The binder covers a stretch of beta strands and adjoining loops, where acidic side chains and arginines lie among leucines, a proline and a tyrosine. This surface belongs to an EfeO-type cupredoxin-like domain-containing protein from Kribbella.

The target sequence is MATGVVVVGSTPASAHKAGHVSVKSSLKVRPPLLKRPRVRCHESGAIVVITLRNRSRTALHFEVRLSAGEYQEALPVMLLPRGTDSVEFHGVPDGSYLTEVLNDVGEYVADRRFRVSCNAAPAPADHRRTES

We start from this antibody Fv: VH: EVQLQESGPSLVKPSQTLSLTCSVTGDSITRYNWSWIRKFPGNKLEYMGYINPYGDTYYHPSLKSRISITRDTSKNQHYLQLSSVTTEDTATYYCANYGYVYWGEGTLVTVSA VL: DIVLTQSPATLSVTPGDSVSLSCRASQSVKQMLHWYQQKSHESPRLLIKYASILVSGIPSRFSGSGSGTDFTLSINSVETEDFGMYFCQQSLRFPYTFGGGTKLEIK

Here is the predicted structure of the unmutated complex.
């Protein structure tokens, strides 16, 4: 899993800048490139891989959200400057999905729709999600 | 800097509809998911729901039959409507963006006969 | 709904003390756990996101740890402006939920 361990190094040093200088303003950086989701079918539900490329010269933290109907999950991801990385969602049921990408101030910076259609065998029900 | 301010009545009678406005300055509301959160007497917080940039809404199941979150992008505002209120809806209501960096000041709404 | 249980409910300390506040989730929320401070008559302020990431502008005496179901907010050398309520909140699964809060008060 591309875990959400985020390096806090995008903030200015220990000066605790009074007035929240430029860093808190969610610097105007290029949005990440959200690549086409990859779906691999698995007997316990789909594995969905969401890949992002950071087009900025600074390390950036993003939240990747995946939703369809009642299904919603999210994973954080930290991307190195100009780097590419992925997060994996496991046990994803069939459906039509929206992927949302939010930056570290919650700004909506990318999205993409896709479908999961894994009908090789009966899915083992939505039991990995305890919410009904 | 993004700033949020709630506005609306401070007193609402039972069975009426509570209507609140969140006015946003400093950025376009189309860039964020916008949330309503309320704090009951006794410091209990409840996430009521949110609206995304496409206008899709997601509501707390206990409120789903009574709640509406909408927006007007030309006024840079988003709104909460909660119908059929009871005294149990007395709370301080906050608007916030998802990511929770930007919060309004909160507005106390009392539901009283 | 995912229930977040915070303990203790109240923590009385003298400025300069170091403290830890606990948040336990009824099921795994992975890293999608956030900490807020709310002082009297103020809006909540985000301190820590994703369990351990210090938000820009928050003093370095605050830190967070944990994943899954058990999370801790730590304050090293409490200052007088730190007194108030502290809430954890999960954003893994809608509806997003808050803990009941811990009141940090002067002894």
């Amino acid at each position: 899993m591309a875990t959400g361990v985020v390096v806090v190094g995008s903030t200015p040093a220990s000066a605790h800048k009074a007035g929240h200088v430029s860093v808190k303003s969610s610097l105007k950086v290029r949005p990440p490139l959200l690549k086409r989701p990859r779906v691999r079918c698995h007997e316990s539900g789909a594995i969905v891989v969401i890949t992002l490329r950071n087009r900025s010269r600074t390390a950036l933290h993003f939240e990747v959200r995946l939703s369809a109907g009642e299904y919603q999950e999210a994973l954080p991801v930290m991307l190195l400057p100009r780097g590419t990385d992925s997060v994996e969602f496991h046990g994803v049921p069939d459906g039509s999905y929206l992927t949302e990408v939010l930056n570290d101030v919650g700004e909506y910076v990318a999205d993409r729709r896709f479908r999961v259609s894994c009908n090789a065998a009966p899915a083992p029900a939505d039991h990995r999600r305890t919410e009904s | 800097e993004v700033q949020l301010q709630e506005s609306g009545p401070s007193l609402v009678k039972p069975s009426q509809t509570l209507s609140l406005t969140c006015s946003v300055t400093g950025d376009s509301i189309t860039r964020y998911n916008w949330s309503w959160i309320r704090k009951f007497p006794g410091n209990k917080l409840e996430y009521m729901g949110y609206i995304n940039p496409y206008g899709d809404t997601y509501y707390h199941p206990s409120l789903k039959s009574r709640i509406s979150i909408t927006r007007d992008t030309s006024k840079n505002q988003h709104y909460l409507q909660l119908s059929s209120v009871t005294t149990e809806d007395t709370a301080t209501y906050y608007c916030a963006n998802y990511g929770y960096v930007y919060w309004g000041e909160g507005t106390l709404v009392t539901v009283s006969a | 709904d995912i229930v977040l249980t915070q303990s203790p409910a109240t923590l009385s300390v003298t400025p300069g003390d170091s403290v830890s506040l606990s948040c336990r989730a009824s099921q795994s929320v992975k890293q999608m756990l956030h900490w807020y401070q709310q002082k009297s008559h103020e809006s909540p302020r985000l301190l820590i996101k994703y369990a351990s990431i210090l938000v820009s502008g928050i003093p370095s005496r605050f830190s967070g740890s944990g994943s899954g179901t058990d999370f801790t907010l730590s304050i090293n050398s409490v200052e007088t402006e730190d007194f108030g309520m502290y809430f954890c909140q999960q954003s893994l699964r809608f509806p997003y939920t808050f803990g009941g809060g811990t009141k940090l008060e002067i002894k």

Every structure here is computed, and every outcome rests on a prediction of the interface, with no affinity measured. Numbering is sequential along each chain. Binder residues carry VH or VL, and all others are the target's. Each round is compared with the incumbent, the best design so far.

What happens if we change VH tyrosine 50 to valine and VH tyrosine 54 to serine? Predicted affinity falls, so both tyrosines stay. The valine loses the hydrogen bond to Gln72. The serine merely grazes Arg113, whereas VH Tyr54 lies against Tyr108 and hydrogen-bonds to Asp111. The shorter side chains probably lack the reach, though we cannot apportion the loss.

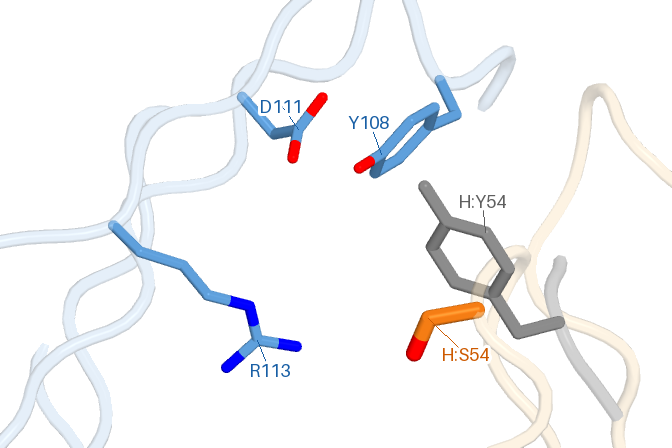
VH tyrosine 54 to serine, old side chain gray and new orange, with target Tyr108, Asp111 and Arg113 in blue. Each close-up shows one of several predicted models, with close polar atoms joined by dashes; a bond that most other predictions lack is treated as absent in the text.

How about VH tyrosine 32 to arginine with VH asparagine 33 to serine? The pair is predicted to be neutral and is dropped. The arginine keeps contact with Glu107, trading Gly106 packing for a hydrogen bond to the Val105 backbone. The serine bonds to Tyr108, which the asparagine only brushes. These exchanges may balance out.

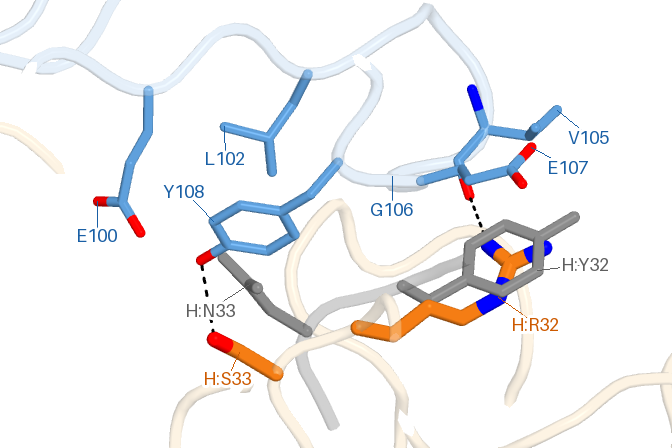
VH tyrosine 32 to arginine and VH asparagine 33 to serine, with Glu100, Leu102 and Val105 through Tyr108.

And VH arginine 31 to lysine with VL arginine 93 to lysine? Predicted affinity holds level, and the arginines remain. VH Lys31 preserves the salt bridge to Glu107, while VL Lys93 loses the one to Glu73. As the binder shifts, Gln72 swaps hydrogen-bond partners from VH Tyr50 to VL Phe94, and VH Tyr102 meets Val105, perhaps compensating.

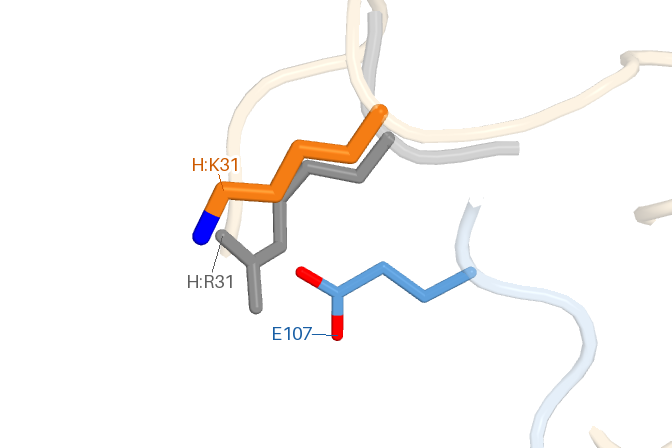
VH arginine 31 to lysine, beside Glu107.

What does VL serine 56 to threonine do? It is expected to leave affinity much the same, so the incumbent stands. The serine has no lasting partner and the threonine only skims Thr11, suggesting a peripheral position.

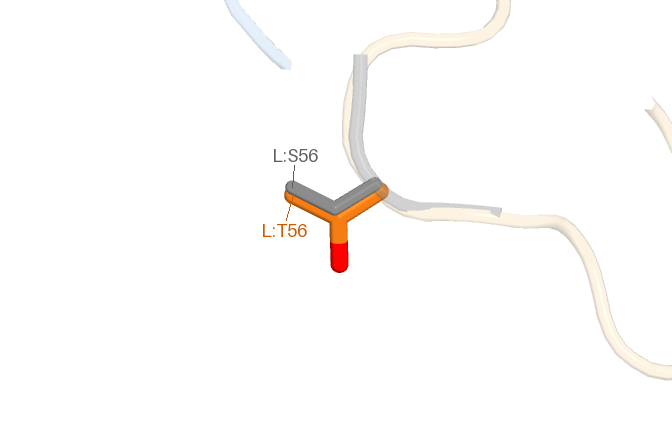
VL serine 56 to threonine, with the old binder overlaid on the new pose.

What follows from VL leucine 92 to asparagine? Predicted affinity rises, and this becomes the incumbent. The leucine makes only glancing contact with Gln72, Glu73 and Ala74. The asparagine hydrogen-bonds to the Ala74 backbone through both its own backbone and its side chain. A strand with available backbone groups plausibly suits an amide better than a hydrocarbon.

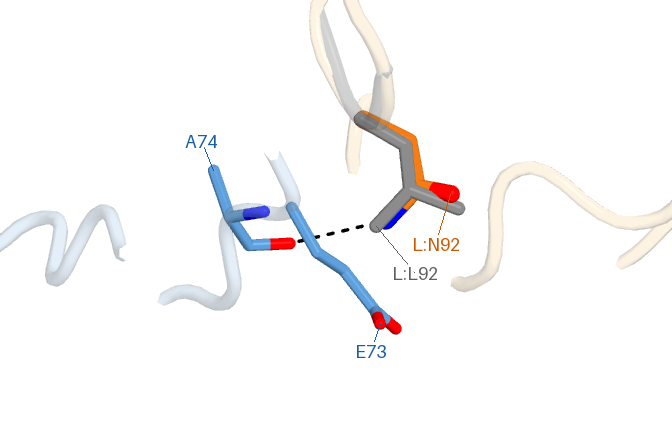
VL leucine 92 to asparagine, near Glu73 and Ala74, with the old binder overlaid on the new pose.

How does VH asparagine 97 to aspartate fare? This round is predicted to be neutral, and we keep the asparagine. Its hydrogen bond to the Val105 backbone disappears with aspartate, which has no side-chain donor and just grazes Gly106. That bond apparently contributes little on balance.

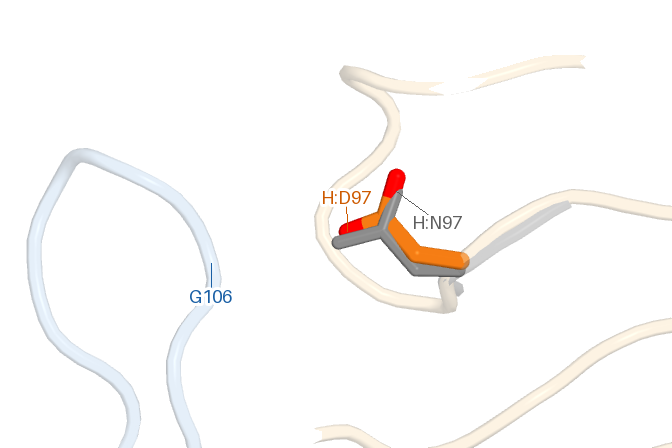
VH asparagine 97 to aspartate, near Gly106, with the binders overlaid.

What of VH proline 53 to aspartate? The result is a predicted loss, so proline stays. Both residues rest against Tyr108, and the shifted binder even gains a salt bridge from VL Lys49 to Asp104, so the contacts do not explain it. Proline may help shape the loop, or a charge may sit poorly against the ring.

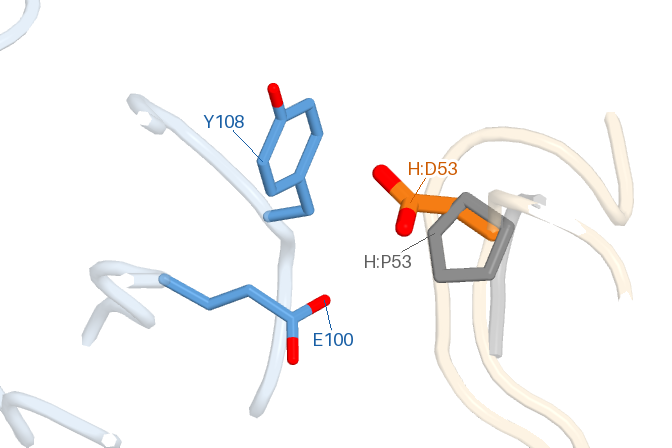
VH proline 53 to aspartate, overlaid near Glu100 and Tyr108.

Where does VH serine 28 to aspartate take us? Predicted affinity hardly moves, and the change is set aside. Neither residue engages the target steadily, so the added charge seems to have no partner.

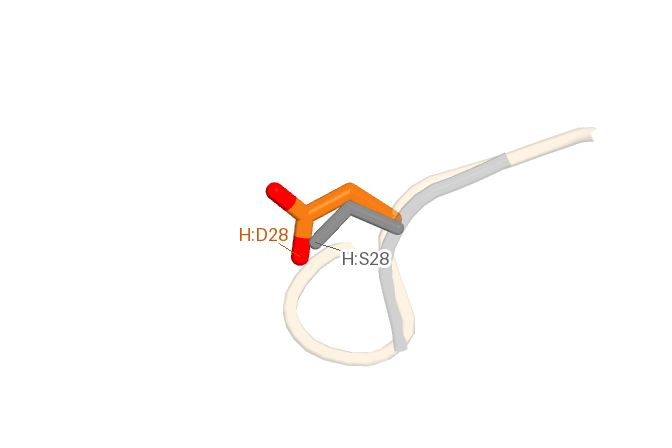
VH serine 28 to aspartate, with the binders overlaid.

What if we combine VH aspartate 56 to glutamate with VL phenylalanine 94 to alanine? Together they are expected to enhance affinity, and both are carried forward. The longer acid retains the salt bridge to Arg113, and the alanine still touches Gln72. Elsewhere, VH Asn33 settles against Tyr108 and VH Tyr50 against Gln72. Better seating may be the reason, but neither change can be credited alone.

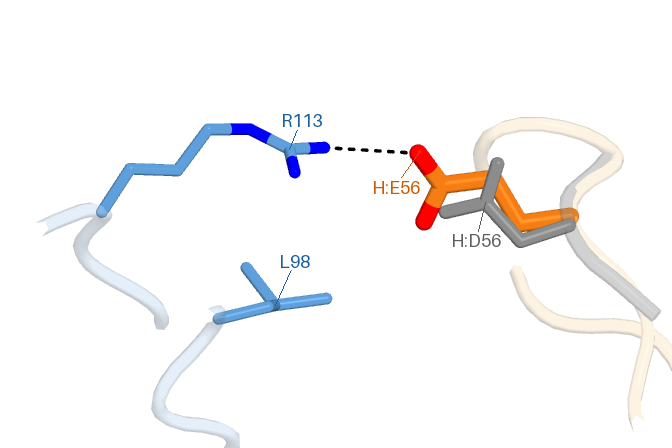
VH aspartate 56 to glutamate, overlaid near Leu98 and Arg113.

What comes of VH asparagine 33 to isoleucine? A predicted gain makes this the incumbent. The asparagine hydrogen-bonds to Glu100 and touches Tyr108, whereas the isoleucine nestles among Arg65, Leu102 and Tyr108. Meanwhile VH Asn52 takes up a bond to Glu100. A branched hydrocarbon probably fills this patch better, while the acid still finds a polar partner.

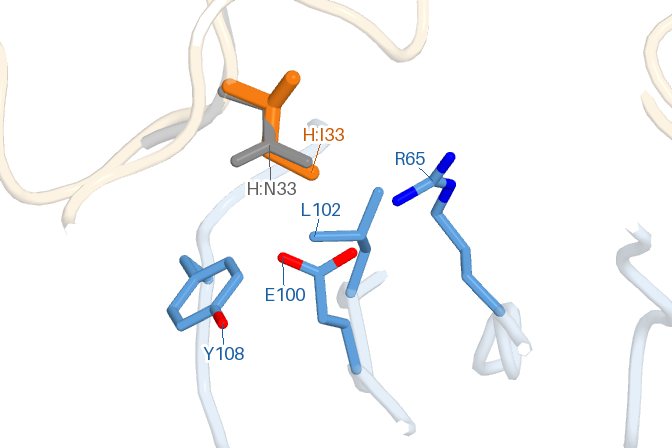
VH asparagine 33 to isoleucine, among Arg65, Glu100, Leu102 and Tyr108.

How about VL serine 56 to valine? Predicted affinity is essentially unchanged, and serine stays. In this incumbent the serine faintly touches Val7, and the valine finds no steady contact to put its hydrophobic surface to use.

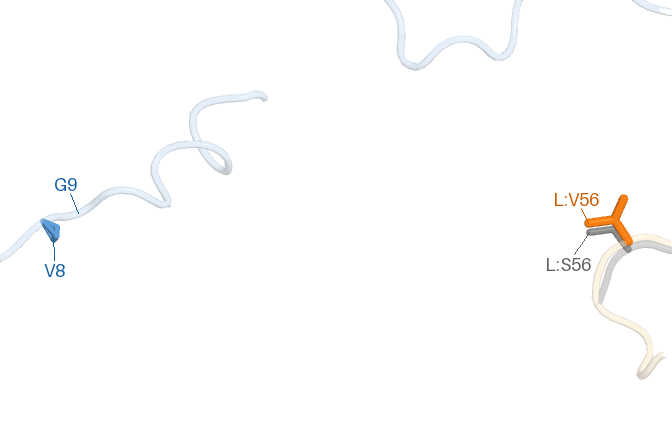
VL serine 56 to valine, near Val8 and Gly9.

What would you expect from VL tyrosine 96 to tryptophan? It is predicted to be neutral and is not kept. The tyrosine's hydrogen bond to Arg65 gives way to packing of the larger ring against Gln72, possibly an even trade.

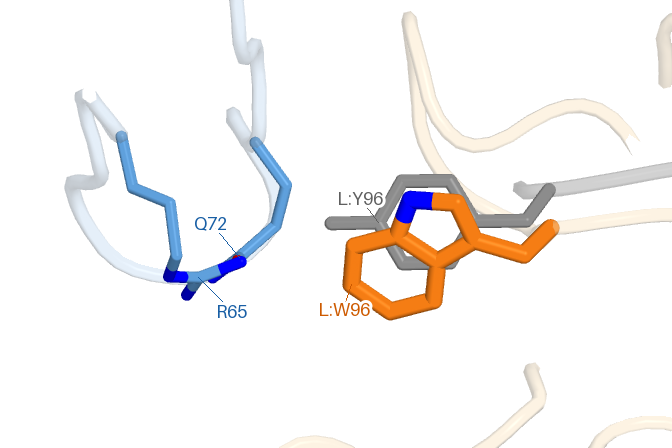
VL tyrosine 96 to tryptophan, with Arg65 and Gln72.

And VH tyrosine 50 to phenylalanine with VH asparagine 52 to tyrosine? Predicted affinity falls sharply, and the incumbent stands. VH Tyr50 lies against Arg65 and Gln72 and hydrogen-bonds to both, while phenylalanine holds neither. The new tyrosine presses on Glu100 without the asparagine's hydrogen bond, and VH Ile33 loses Leu102. Lost polar bonds and added bulk may together unseat this region, but the round does not separate the changes.

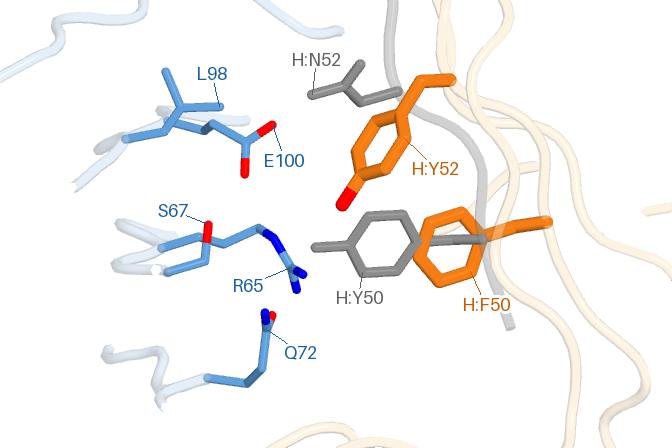
VH tyrosine 50 to phenylalanine and VH asparagine 52 to tyrosine, with Arg65, Ser67, Gln72, Leu98 and Glu100.

What does VL serine 56 to glutamine bring? Neither gain nor loss is predicted, so serine remains. The faint touch on Val7 goes, and even this longer side chain finds no lasting partner, again suggesting a position on the rim.

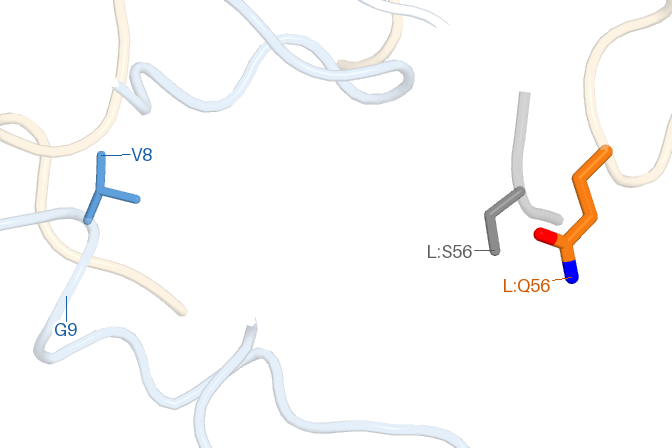
VL serine 56 to glutamine, near Val8 and Gly9.

How does VL tyrosine 96 to phenylalanine turn out? Expected affinity stays level, and we retain tyrosine. Without the hydroxyl, the bond to Arg65 is lost and the ring leans on Gln72. VL Lys30 also loses its salt bridge to Glu73. As with tryptophan, an aromatic ring seems sufficient here.

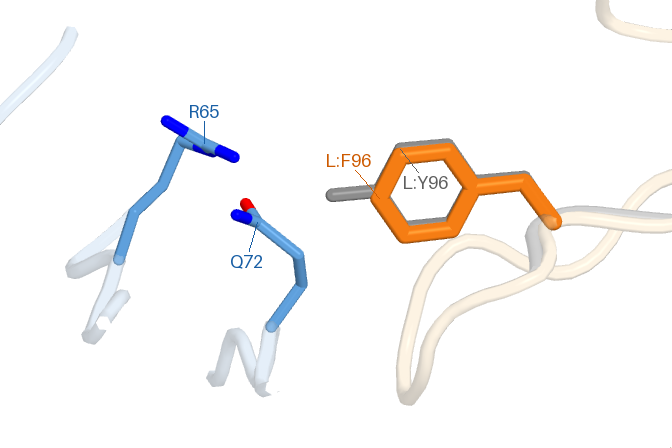
VL tyrosine 96 to phenylalanine, overlaid near Arg65 and Gln72.

What happens with VH arginine 31 to aspartate? The reversal is predicted to be neutral, and arginine stays. A salt bridge with Glu107 becomes a meeting of like charges, yet the backbone hydrogen bond to Tyr108 survives, as it does with lysine. Perhaps that bond matters more than the side chain, whose charge water could screen.

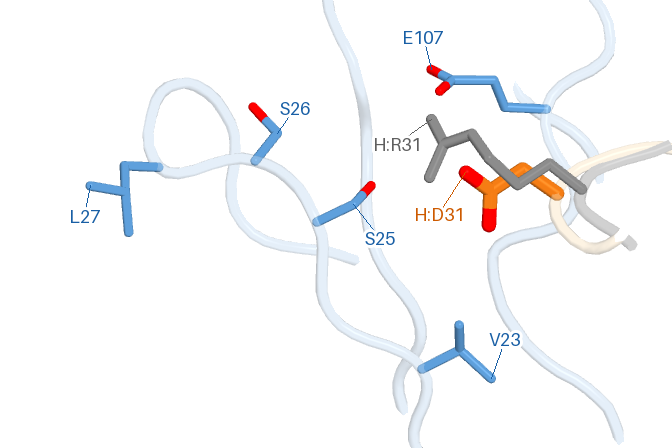
VH arginine 31 to aspartate, with Val23, Ser25, Ser26, Leu27 and Glu107.

And what of VL tyrosine 50 to aspartate? Predicted affinity is about the same, so the incumbent holds. The tyrosine hydrogen-bonds to Glu63 and lies against it and Pro76. Aspartate keeps the Pro76 contact but puts a negative charge beside Glu63. The contacts do not explain why this is tolerated.

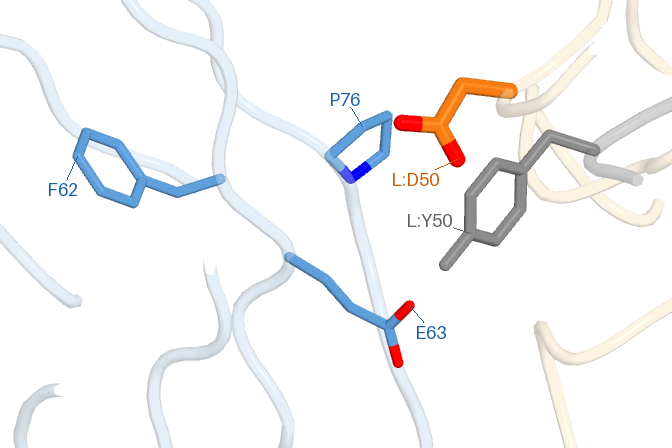
VL tyrosine 50 to aspartate, with Phe62, Glu63 and Pro76.

The best design overall carries VL leucine 92 to asparagine, VH aspartate 56 to glutamate, VL phenylalanine 94 to alanine and VH asparagine 33 to isoleucine. It shows a large predicted gain over the start, and its interface is modelled with confidence.

Its sequence is VH: EVQLQESGPSLVKPSQTLSLTCSVTGDSITRYIWSWIRKFPGNKLEYMGYINPYGETYYHPSLKSRISITRDTSKNQHYLQLSSVTTEDTATYYCANYGYVYWGEGTLVTVSA VL: DIVLTQSPATLSVTPGDSVSLSCRASQSVKQMLHWYQQKSHESPRLLIKYASILVSGIPSRFSGSGSGTDFTLSINSVETEDFGMYFCQQSNRAPYTFGGGTKLEIK

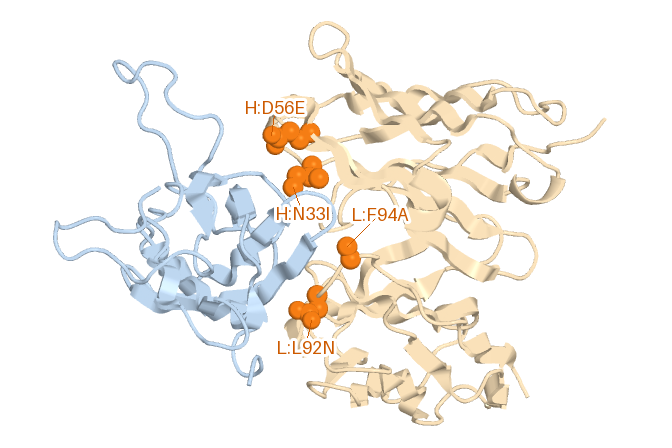
The whole final complex, target pale blue and binder pale orange, with side chains that differ from the start as orange spheres.

So what does this target want from a binder? The predictions favor a branched hydrophobic residue at VH 33, against Arg65, Leu102 and Tyr108, and an amide at VL 92 that bonds to the Ala74 backbone. They favor glutamate at VH 56, facing Arg113, together with alanine at VL 94, beside Gln72. They also favor keeping VH Tyr50 on Arg65 and Gln72, VH Asn52 on Glu100, VH Pro53 on Tyr108, and VH Tyr54 on Tyr108 and Asp111, although only the proline is tested alone. VH Tyr98 and VL Met32 contact the surface around Glu63 but are never varied.

The things to avoid cluster in VH 50 to 54: shrinking both tyrosines, replacing the proline with aspartate, or removing the VH 50 hydroxyl while enlarging VH 52. The substitutions tried at VH 28, 31 and 97 and at VL 50, 56 and 96 leave predicted affinity about where it is, even when a hydrogen bond or salt bridge disappears.